# Antibody Fv design against a Halorussus cytidine deaminase

Target, cytidine deaminase from Halorussus: MDELIDAAREVQDDAHVPYSDYPVGAALRTADGSVYVGCNIENANYSNSLHAEEVAIAEAVKEGHREFDALAVSSARRDGVTPCGMCRQTLAEFCDDDLPVVCDEGDDTTTYTLGQLLPDTITEEMLE

Starting Fv, numbered sequentially along each chain: VH: DVQLQESGPSLVKPSQTLSLTCSVTGDSIERSVWSWIRKFPGNRLEYMGYVFYRDLTFYNPSLKSRISITRDTSKNQYYLDLNSVTTEDTATYYCANLGKGYWGQGTLVTVSA VL: DIVLTQSPATLSVTPGNSVSLSCRASQSDFIRIHWYQQKSHESPRLLIKANSKLQSGIPSRFSGSGSGTDFTLSINSVETEDFGMYFCQQDFSSPPTFGGGTKLEIK

Predicted starting complex, target first:
């Protein structure tokens, strides 16, 4: 897991975030031990339309992977990060509730399961 | 079929540098964690360190400034350098990818005068 | 470092009987245990990944279970080819660590 945090920290430097100035990196490990990384990409409407986690899983899925065993998410900002509600739904399409998700919260990291993060998204209640 | 193969000297004198190469065939070393692990007489396994994405490294604190792990993605190889060896560094050295479950066959390195 | 304590150190079994091998972690929360078999003068062979995921080509008589700090490798109806060393391993926290091993031997 610590290696995934390191990769997530490294890749966030590639983020395109001219509107929020909030770069995010993600590192996703497949069941066969391969690692895919992603960073967020903002567009001119200052929408966060491409999230780091989704970039990582999209590449892994494009290369044929359907099973994943760990995720790390990091931001250069000192605030801790968690996948957003939309990213959590995308992860839930392919990942079990017990998927460990390590969130880099500045000087420390916090580990959740995907199932723990799903109750926090309020996905159905928020999408009225 | 993925194969990992260690190569290097089987005998090293105390105070010298132990240098090993791991050659990987059947998979690219670019996307995962590539490790060195050693097994001492008496069957104790010790994780030594890894090299990873963008040459990120981790070294076991017990080895600290003595260890260096590097890779060459164009040759699909990664390397171990262990400085200032003593007889206590006598072990079987494995290259491994723990996440994928791949291990080399191991190479016995003896440190003696 | 996360210490993995395997018990028993040696387990003698008659082929055909079933056994359970224990691995206890010094810390809980999100630890995933991998199980390896190692026969004399061979490389470790991955049997079980992430507590319970049986690897391709491993006989179905092997299974893994556990959570928190207590993890188990089970072998139903032990065969003569199963004798050797078994190690548990974690790679959640750096450095990755191994248990001291359990030797499975013929009774």
């Amino acid at each position: 897991m610590d290696e995934l945090i390191d990769a997530a920290r490294e890749v966030q430097d590639d983020a395109h975030v001219p509107y929020s100035d909030y770069p995010v990196g993600a590192a996703l490990r497949t069941a066969d031990g391969s690692v895919y990384v992603g960073c967020n990409i903002e567009n001119a409407n200052y929408s966060n339309s491409l999230h780091a986690e989704e970039v990582a899983i999209a590449e892994a899925v494009k290369e044929g992977h359907r099973e994943f065993d760990a995720l790390a998410v990091s931001s250069a900002r000192r605030d801790g990060v968690t996948p957003c509600g939309m990213c959590r739904q995308t992860l839930a399409e392919f990942c079990d509730d017990d998927l460990p998700v390590v969130c880099d919260e500045g000087d420390d990291t916090t580990t959740y399961t995907l199932g723990q993060l799903l109750p926090d998204t309020i996905t159905e209640e928020m999408l009225e | 079929d993925v194969q990992l193969q260690e190569s290097g000297p089987s005998l090293v004198k105390p105070s010298q540098t132990l240098s090993l190469t791991c050659s990987v065939t059947g998979d690219s070393i670019e996307r995962s964690v590539w490790s060195w692990i050693r097994k001492f007489p008496g069957n104790r396994l010790e994780y030594m360190g890894y090299v990873f994405y963008r040459d990120l490294t981790f070294y076991n604190p017990s080895l600290k400034s003595r260890i260096s792990i590097t890779r060459d993605t164009s040759k699909n190889q990664y390397y171990l350098d262990l400085n200032s060896v003593t007889t206590e560094d006598t072990a079987t050295y494995y290259c491994a990818n723990l996440g994928k479950g791949y291990w080399g066959q191991g190479t016995l390195v003896t440190v003696s005068a | 470092d996360i210490v993995l304590t395997q018990s028993p150190a040696t387990l003698s079994v008659t082929p055909g009987n079933s056994v359970s091998l224990s691995c206890r972690a010094s810390q809980s929360d999100f630890i995933r245990i991998h199980w390896y078999q190692q026969k004399s003068h061979e490389s470790p062979r991955l049997l079980i990944k992430a507590n319970s995921k049986l690897q391709s080509g491993i006989p179905s008589r092997f299974s893994g279970s556990g959570s928190g700090t207590d993890f188990t490798l089970s072998i139903n109806s032990v065969e003569t080819e199963d004798f050797g060393m078994y190690f548990c391993q974690q790679d959640f926290s750096s450095p990755p660590t191994f248990g001291g091993g359990t030797k499975l031997e013929i009774k």

All structures and binding outcomes described here were computed, and none was tested experimentally.

## 1. Heavy-chain Arg54 to Ile and light-chain Ser93 to Arg

Arg54, in CDR-H2, formed salt bridges with target Glu10 and Asp14, while Ser93, in CDR-L3, only grazed target Asp2. The variant was predicted to bind worse than the starting design. It could not be placed reliably on the target. Losing a positive charge beside these acidic residues was a plausible cause, although the replacements were not separated.

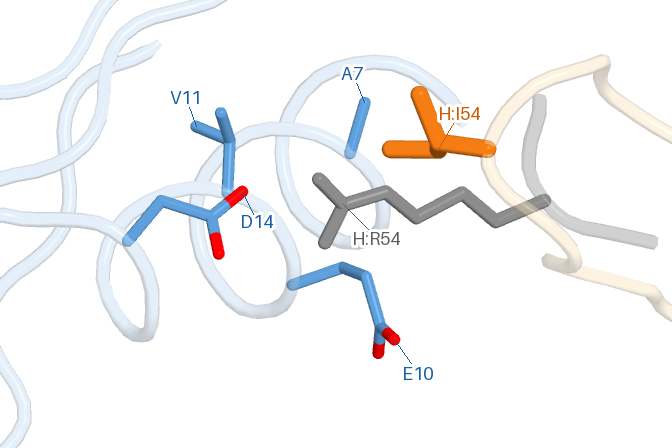
Heavy-chain Arg54 to Ile near target Glu10 and Asp14, with the old side chain gray, the new one orange and target residues blue. These views use one predicted model apiece and draw its polar contacts as dashes; a bond that most other predictions lack is treated as absent in the text.

## 2. Heavy-chain Gly99 to His

Gly99, in CDR-H3, made only marginal contact with target Ala31, Asp32 and Gly33. Histidine outperformed it in silico and entered the working design. The new side chain hydrogen-bonded to target Glu3 and Arg29 and rested against the latter, while light-chain Arg32 gained contact with target Pro100. A ring able to both donate and accept hydrogen bonds probably suited a site flanked by opposite charges.

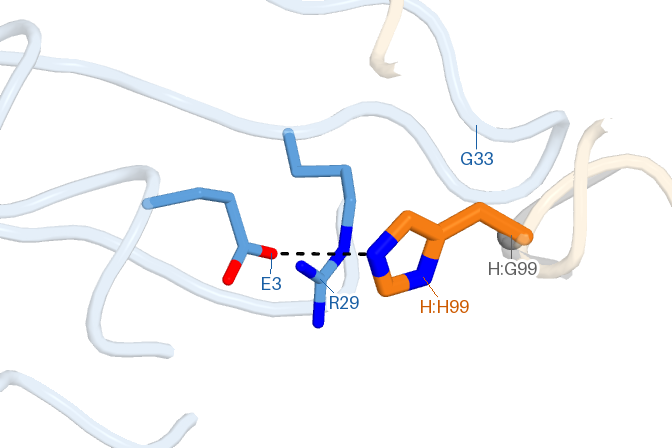
Heavy-chain Gly99 to His, with target Glu3, Arg29 and Gly33.

## 3. Heavy-chain Phe52 to Tyr

Phe52, in CDR-H2, lay against Glu3 and Ala7 of a target helix and Val35 of a strand. Adding a hydroxyl was predicted to be strongly deleterious, and phenylalanine stayed. Tyrosine kept those contacts and added a hydrogen bond to the Glu3 backbone, so the contacts did not explain the result. Burying a polar group in this largely nonpolar site may have been costly.

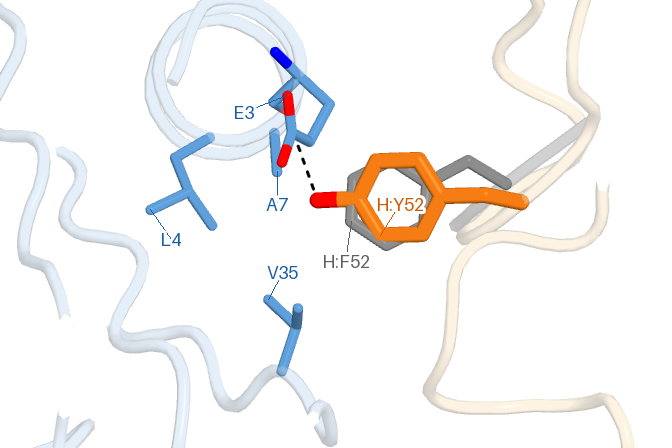
Heavy-chain Phe52 to Tyr, with target Glu3, Leu4, Ala7 and Val35.

## 4. Heavy-chain Tyr53 to Met

Tyr53, also in CDR-H2, covered target Ala7, Glu10 and Val37. The replacement was predicted to be neutral and was not adopted. Methionine contacted target Val35 and Val37, and heavy-chain Arg31 gained a hydrogen bond to the Val35 backbone. One hydrophobic fit apparently compensated for another.

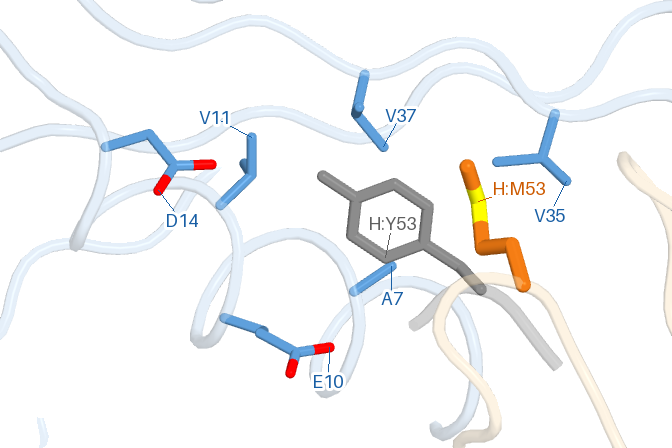
Heavy-chain Tyr53 to Met, with target Ala7, Glu10, Val35 and Val37.

## 5. Heavy-chain Phe52 to Glu and light-chain Phe30 to Tyr

Phe52 sat among target Glu3, Ala7 and Val35, and Phe30, in CDR-L1, touched target Thr111. Together the replacements greatly underperformed the working design in silico. No dependable binding arrangement emerged. A carboxylate in a nonpolar site beside target Glu3 was the likelier problem, but Tyr30 was never tested alone.

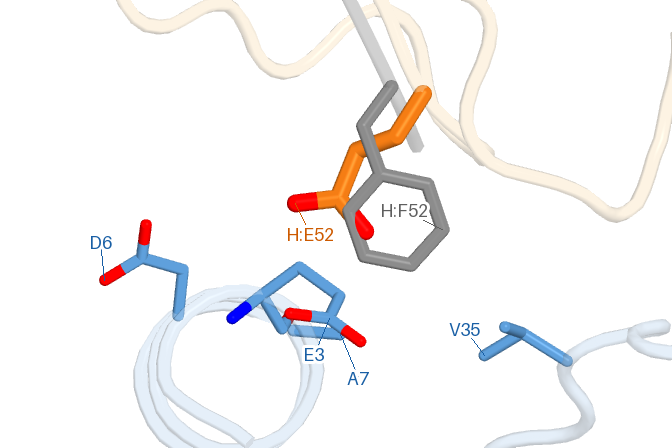
Heavy-chain Phe52 to Glu, with target Glu3, Asp6, Ala7 and Val35.

## 6. Heavy-chain His99 to Lys

His99 linked target Glu3 and Arg29 through hydrogen bonds. With lysine, the Fv was predicted to bind far worse, so histidine remained. Lys99 still touched Arg29 but lost those bonds and brought like charges together, which probably explained the penalty. Light-chain Arg32 and Asp91 also lost hydrogen bonds to the backbones of target Asp69 and Met1, respectively.

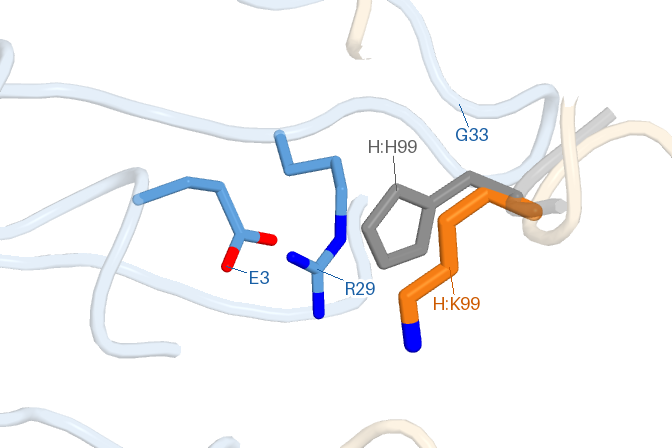
Heavy-chain His99 to Lys, with target Glu3, Arg29 and Gly33.

## 7. Heavy-chain Tyr53 to Arg and light-chain Arg32 to Lys

Tyr53 rested on target Ala7, Glu10 and Val37. Arg32, in CDR-L1, touched target Pro100 and hydrogen-bonded to the backbone of target Asp69. This pair was predicted to be highly deleterious and was discarded. The modelled complex was too uncertain to interpret. Charge may have suited position 53 less than tyrosine or methionine did, or lysine may have substituted poorly for Arg32.

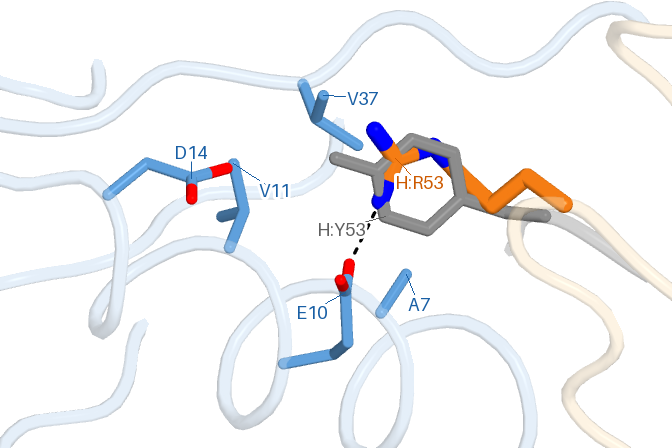
Heavy-chain Tyr53 to Arg, with target Ala7, Glu10, Asp14 and Val37.

## 8. Light-chain Phe92 to Leu and Ser93 to Arg

In CDR-L3, Phe92 held target Met1 through side-chain packing and a backbone hydrogen bond, while Ser93 brushed target Asp2. The variant underperformed in silico and was set aside. Leu92 touched target Met1 and Pro100, but Arg93 found no stable partner. Light-chain residues 91, 92 and 94 lost their backbone hydrogen bonds to the target's N-terminus, which probably outweighed a new salt bridge between light-chain Arg32 and target Asp69.

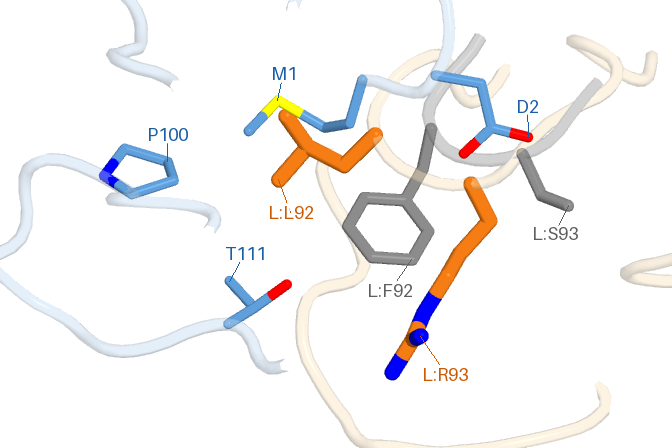
Light-chain Phe92 to Leu and Ser93 to Arg, with target Met1, Asp2, Pro100 and Thr111.

## 9. Heavy-chain Arg54 to Thr

Arg54 lay along target Glu10 and formed a salt bridge with target Asp14. Threonine was predicted to bind much worse, and arginine was kept. Thr54 hydrogen-bonded to Glu10, but the salt bridge disappeared and neighbouring Phe52 and Tyr53 lost contacts with the target helix. The long, positive side chain appeared to anchor CDR-H2.

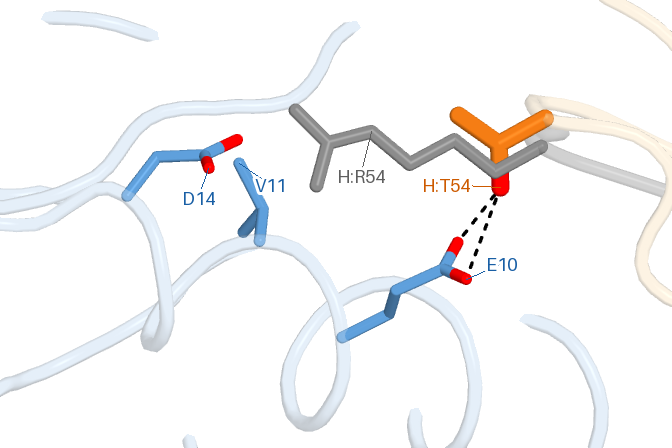
Heavy-chain Arg54 to Thr, with target Glu10, Val11 and Asp14.

## 10. Light-chain Pro96 to Tyr

Pro96, in CDR-L3, had no consistent contact with the target. Tyrosine was predicted to be beneficial and joined His99 in the working design. It formed a hydrogen bond with target Glu3, suggesting that its reach and hydroxyl put an idle position to use.

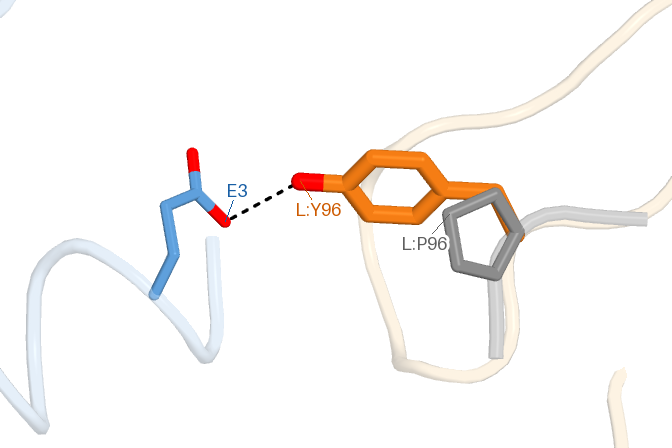
Light-chain Pro96 to Tyr, with target Glu3.

## 11. Heavy-chain Val33 to Ser

Val33, in CDR-H1, packed against target Glu3. The serine variant was predicted to bind worse and was not retained. Ser33 hydrogen-bonded to Glu3, and polar contacts appeared elsewhere, but light-chain Phe92 lost its backbone bond to target Met1. With heavy-chain His99 and light-chain Tyr96 already bonded to Glu3, nonpolar packing may have been worth more than another donor.

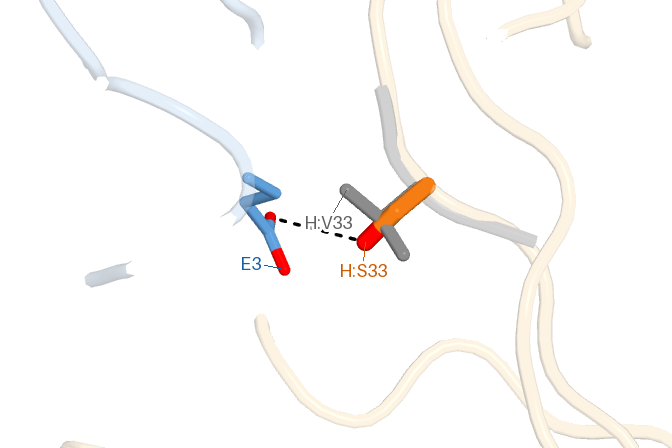
Heavy-chain Val33 to Ser, with target Glu3.

## 12. Heavy-chain Arg54 to Gly and light-chain Asp91 to Glu

Arg54 engaged target Glu10 and Asp14, and Asp91, in CDR-L3, made a backbone hydrogen bond with target Met1. The combination underperformed by a wide margin in silico, leaving the working design unchanged. Glu91 exchanged its backbone bond for a salt bridge with target Arg29, while Gly54 made no lasting contact. Removing the arginine was the likelier cause, given trial 9, although Glu91 may have contributed.

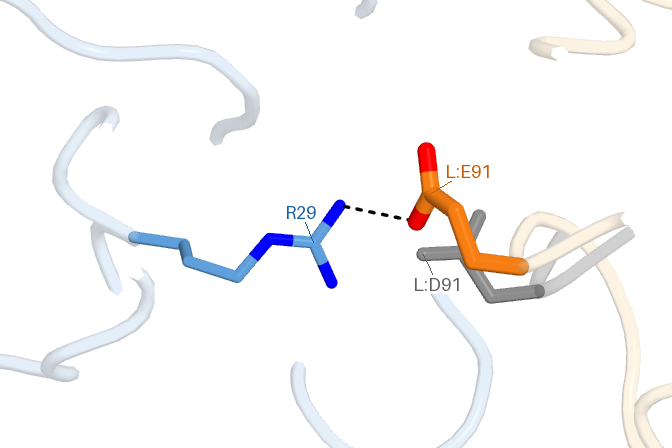
Light-chain Asp91 to Glu, with target Arg29.

## 13. Light-chain Phe92 to Trp and Ser94 to Asp

Phe92 contacted target Met1 and Thr111, and Ser94 lay against target Asp2, bonded to it through the backbone. The variant was predicted to bind better, and both replacements were carried forward. Trp92 preserved the old contacts and extended to target Pro100 and Val102. Asp94 kept the backbone bond but placed negative charge near target Asp2 and Glu3, and heavy-chain His99 lost its hydrogen bond to target Arg29. Broader hydrophobic packing plausibly outweighed these costs, but neither replacement was isolated.

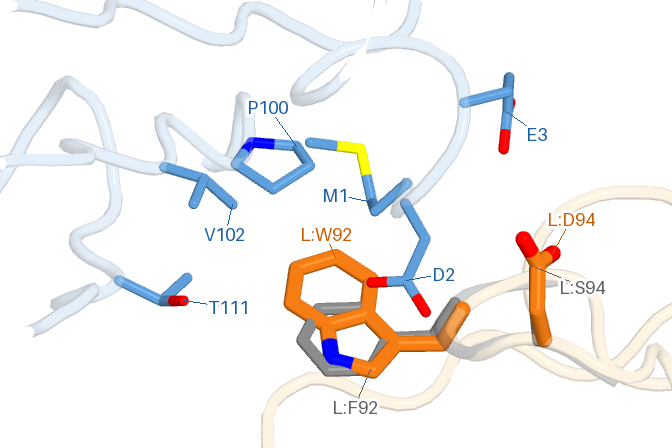
Light-chain Phe92 to Trp and Ser94 to Asp, with target Met1, Asp2, Glu3, Pro100, Val102 and Thr111.

## 14. Heavy-chain Phe52 to Ala and Leu56 to Lys

Phe52 contacted target Glu3, Ala7 and Val35, while Leu56, in the same loop, covered target Asp6 and Ala7. The pair was predicted to be severely deleterious and was dropped. Ala52 lost steady contact, Lys56 scarcely reached Asp6, and heavy-chain His99 and Lys100 lost hydrogen bonds to target Glu3 and Ser34, respectively. Stripping hydrophobic bulk from the helix probably loosened the interface, though each replacement's share was unknown.

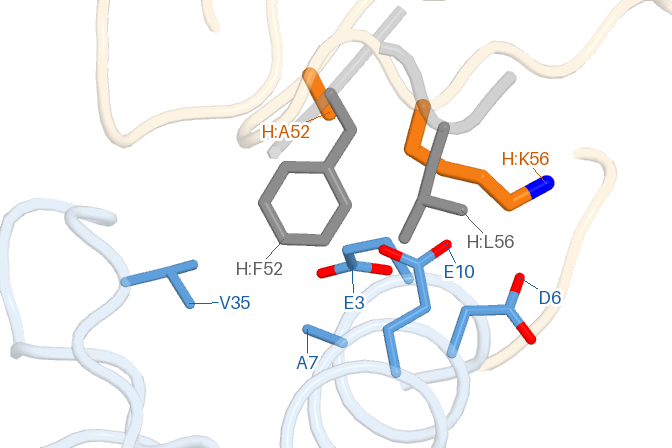
Heavy-chain Phe52 to Ala and Leu56 to Lys, with target Glu3, Asp6, Ala7, Glu10 and Val35.

## 15. Heavy-chain Ser32 to His and light-chain Phe30 to His

Ser32, in CDR-H1, skimmed target Gly33, and Phe30 spanned target Thr111, Tyr112 and Thr113. The variant performed about as well as the working design in silico and was not taken up. His32 hydrogen-bonded to target Gly33 and Ser34, but heavy-chain Lys100 lost its contacts with those residues, and His30 touched only Thr111. Gains and losses appeared to cancel.

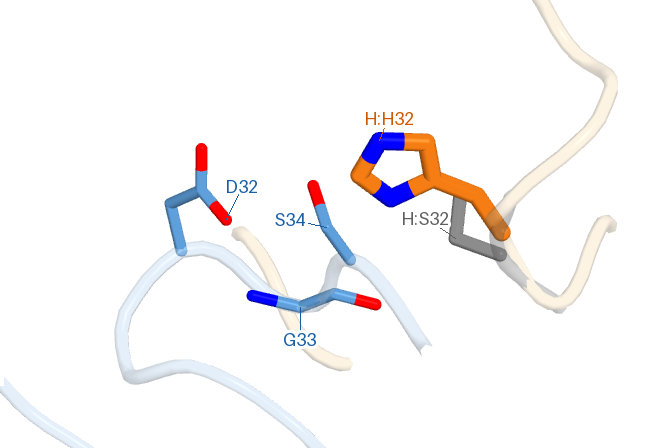
Heavy-chain Ser32 to His, with target Asp32, Gly33 and Ser34.

## The final design and what the target favored

The best design, from trial 13, combined heavy-chain Gly99 to His with light-chain Phe92 to Trp, Ser94 to Asp and Pro96 to Tyr. It was predicted to bind far better than the starting Fv, with a confidently modelled interface.

Final Fv: VH: DVQLQESGPSLVKPSQTLSLTCSVTGDSIERSVWSWIRKFPGNRLEYMGYVFYRDLTFYNPSLKSRISITRDTSKNQYYLDLNSVTTEDTATYYCANLHKGYWGQGTLVTVSA VL: DIVLTQSPATLSVTPGNSVSLSCRASQSDFIRIHWYQQKSHESPRLLIKANSKLQSGIPSRFSGSGSGTDFTLSINSVETEDFGMYFCQQDWSDPYTFGGGTKLEIK

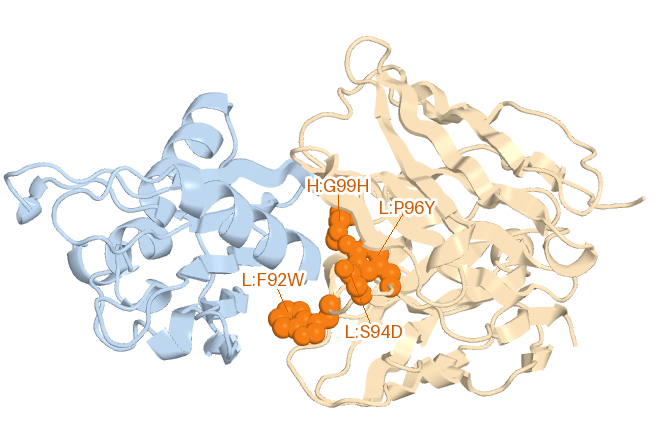
The final complex, with the target pale blue, the binder pale orange and side chains that differ from the start as orange spheres.

On the heavy chain, the predictions favored phenylalanine at 52 against target Ala7 and Val35, a sizeable hydrophobic residue at 53, and arginine at 54 beside target Glu10 and Asp14. Target Glu3 was best served by packing from heavy-chain Val33 and hydrogen bonds from heavy-chain His99 and light-chain Tyr96. On the light chain, they favored preserving the CDR-L3 backbone bonds to target Met1 and Asp2, probably with a large aromatic at 92, while the separate value of Asp94 remained unresolved.

The predictions disfavored polar or small side chains at heavy-chain 52, removal of heavy-chain Arg54, and lysine at heavy-chain 99 beside target Arg29. They also cautioned against trading established packing or a salt bridge for a new hydrogen bond.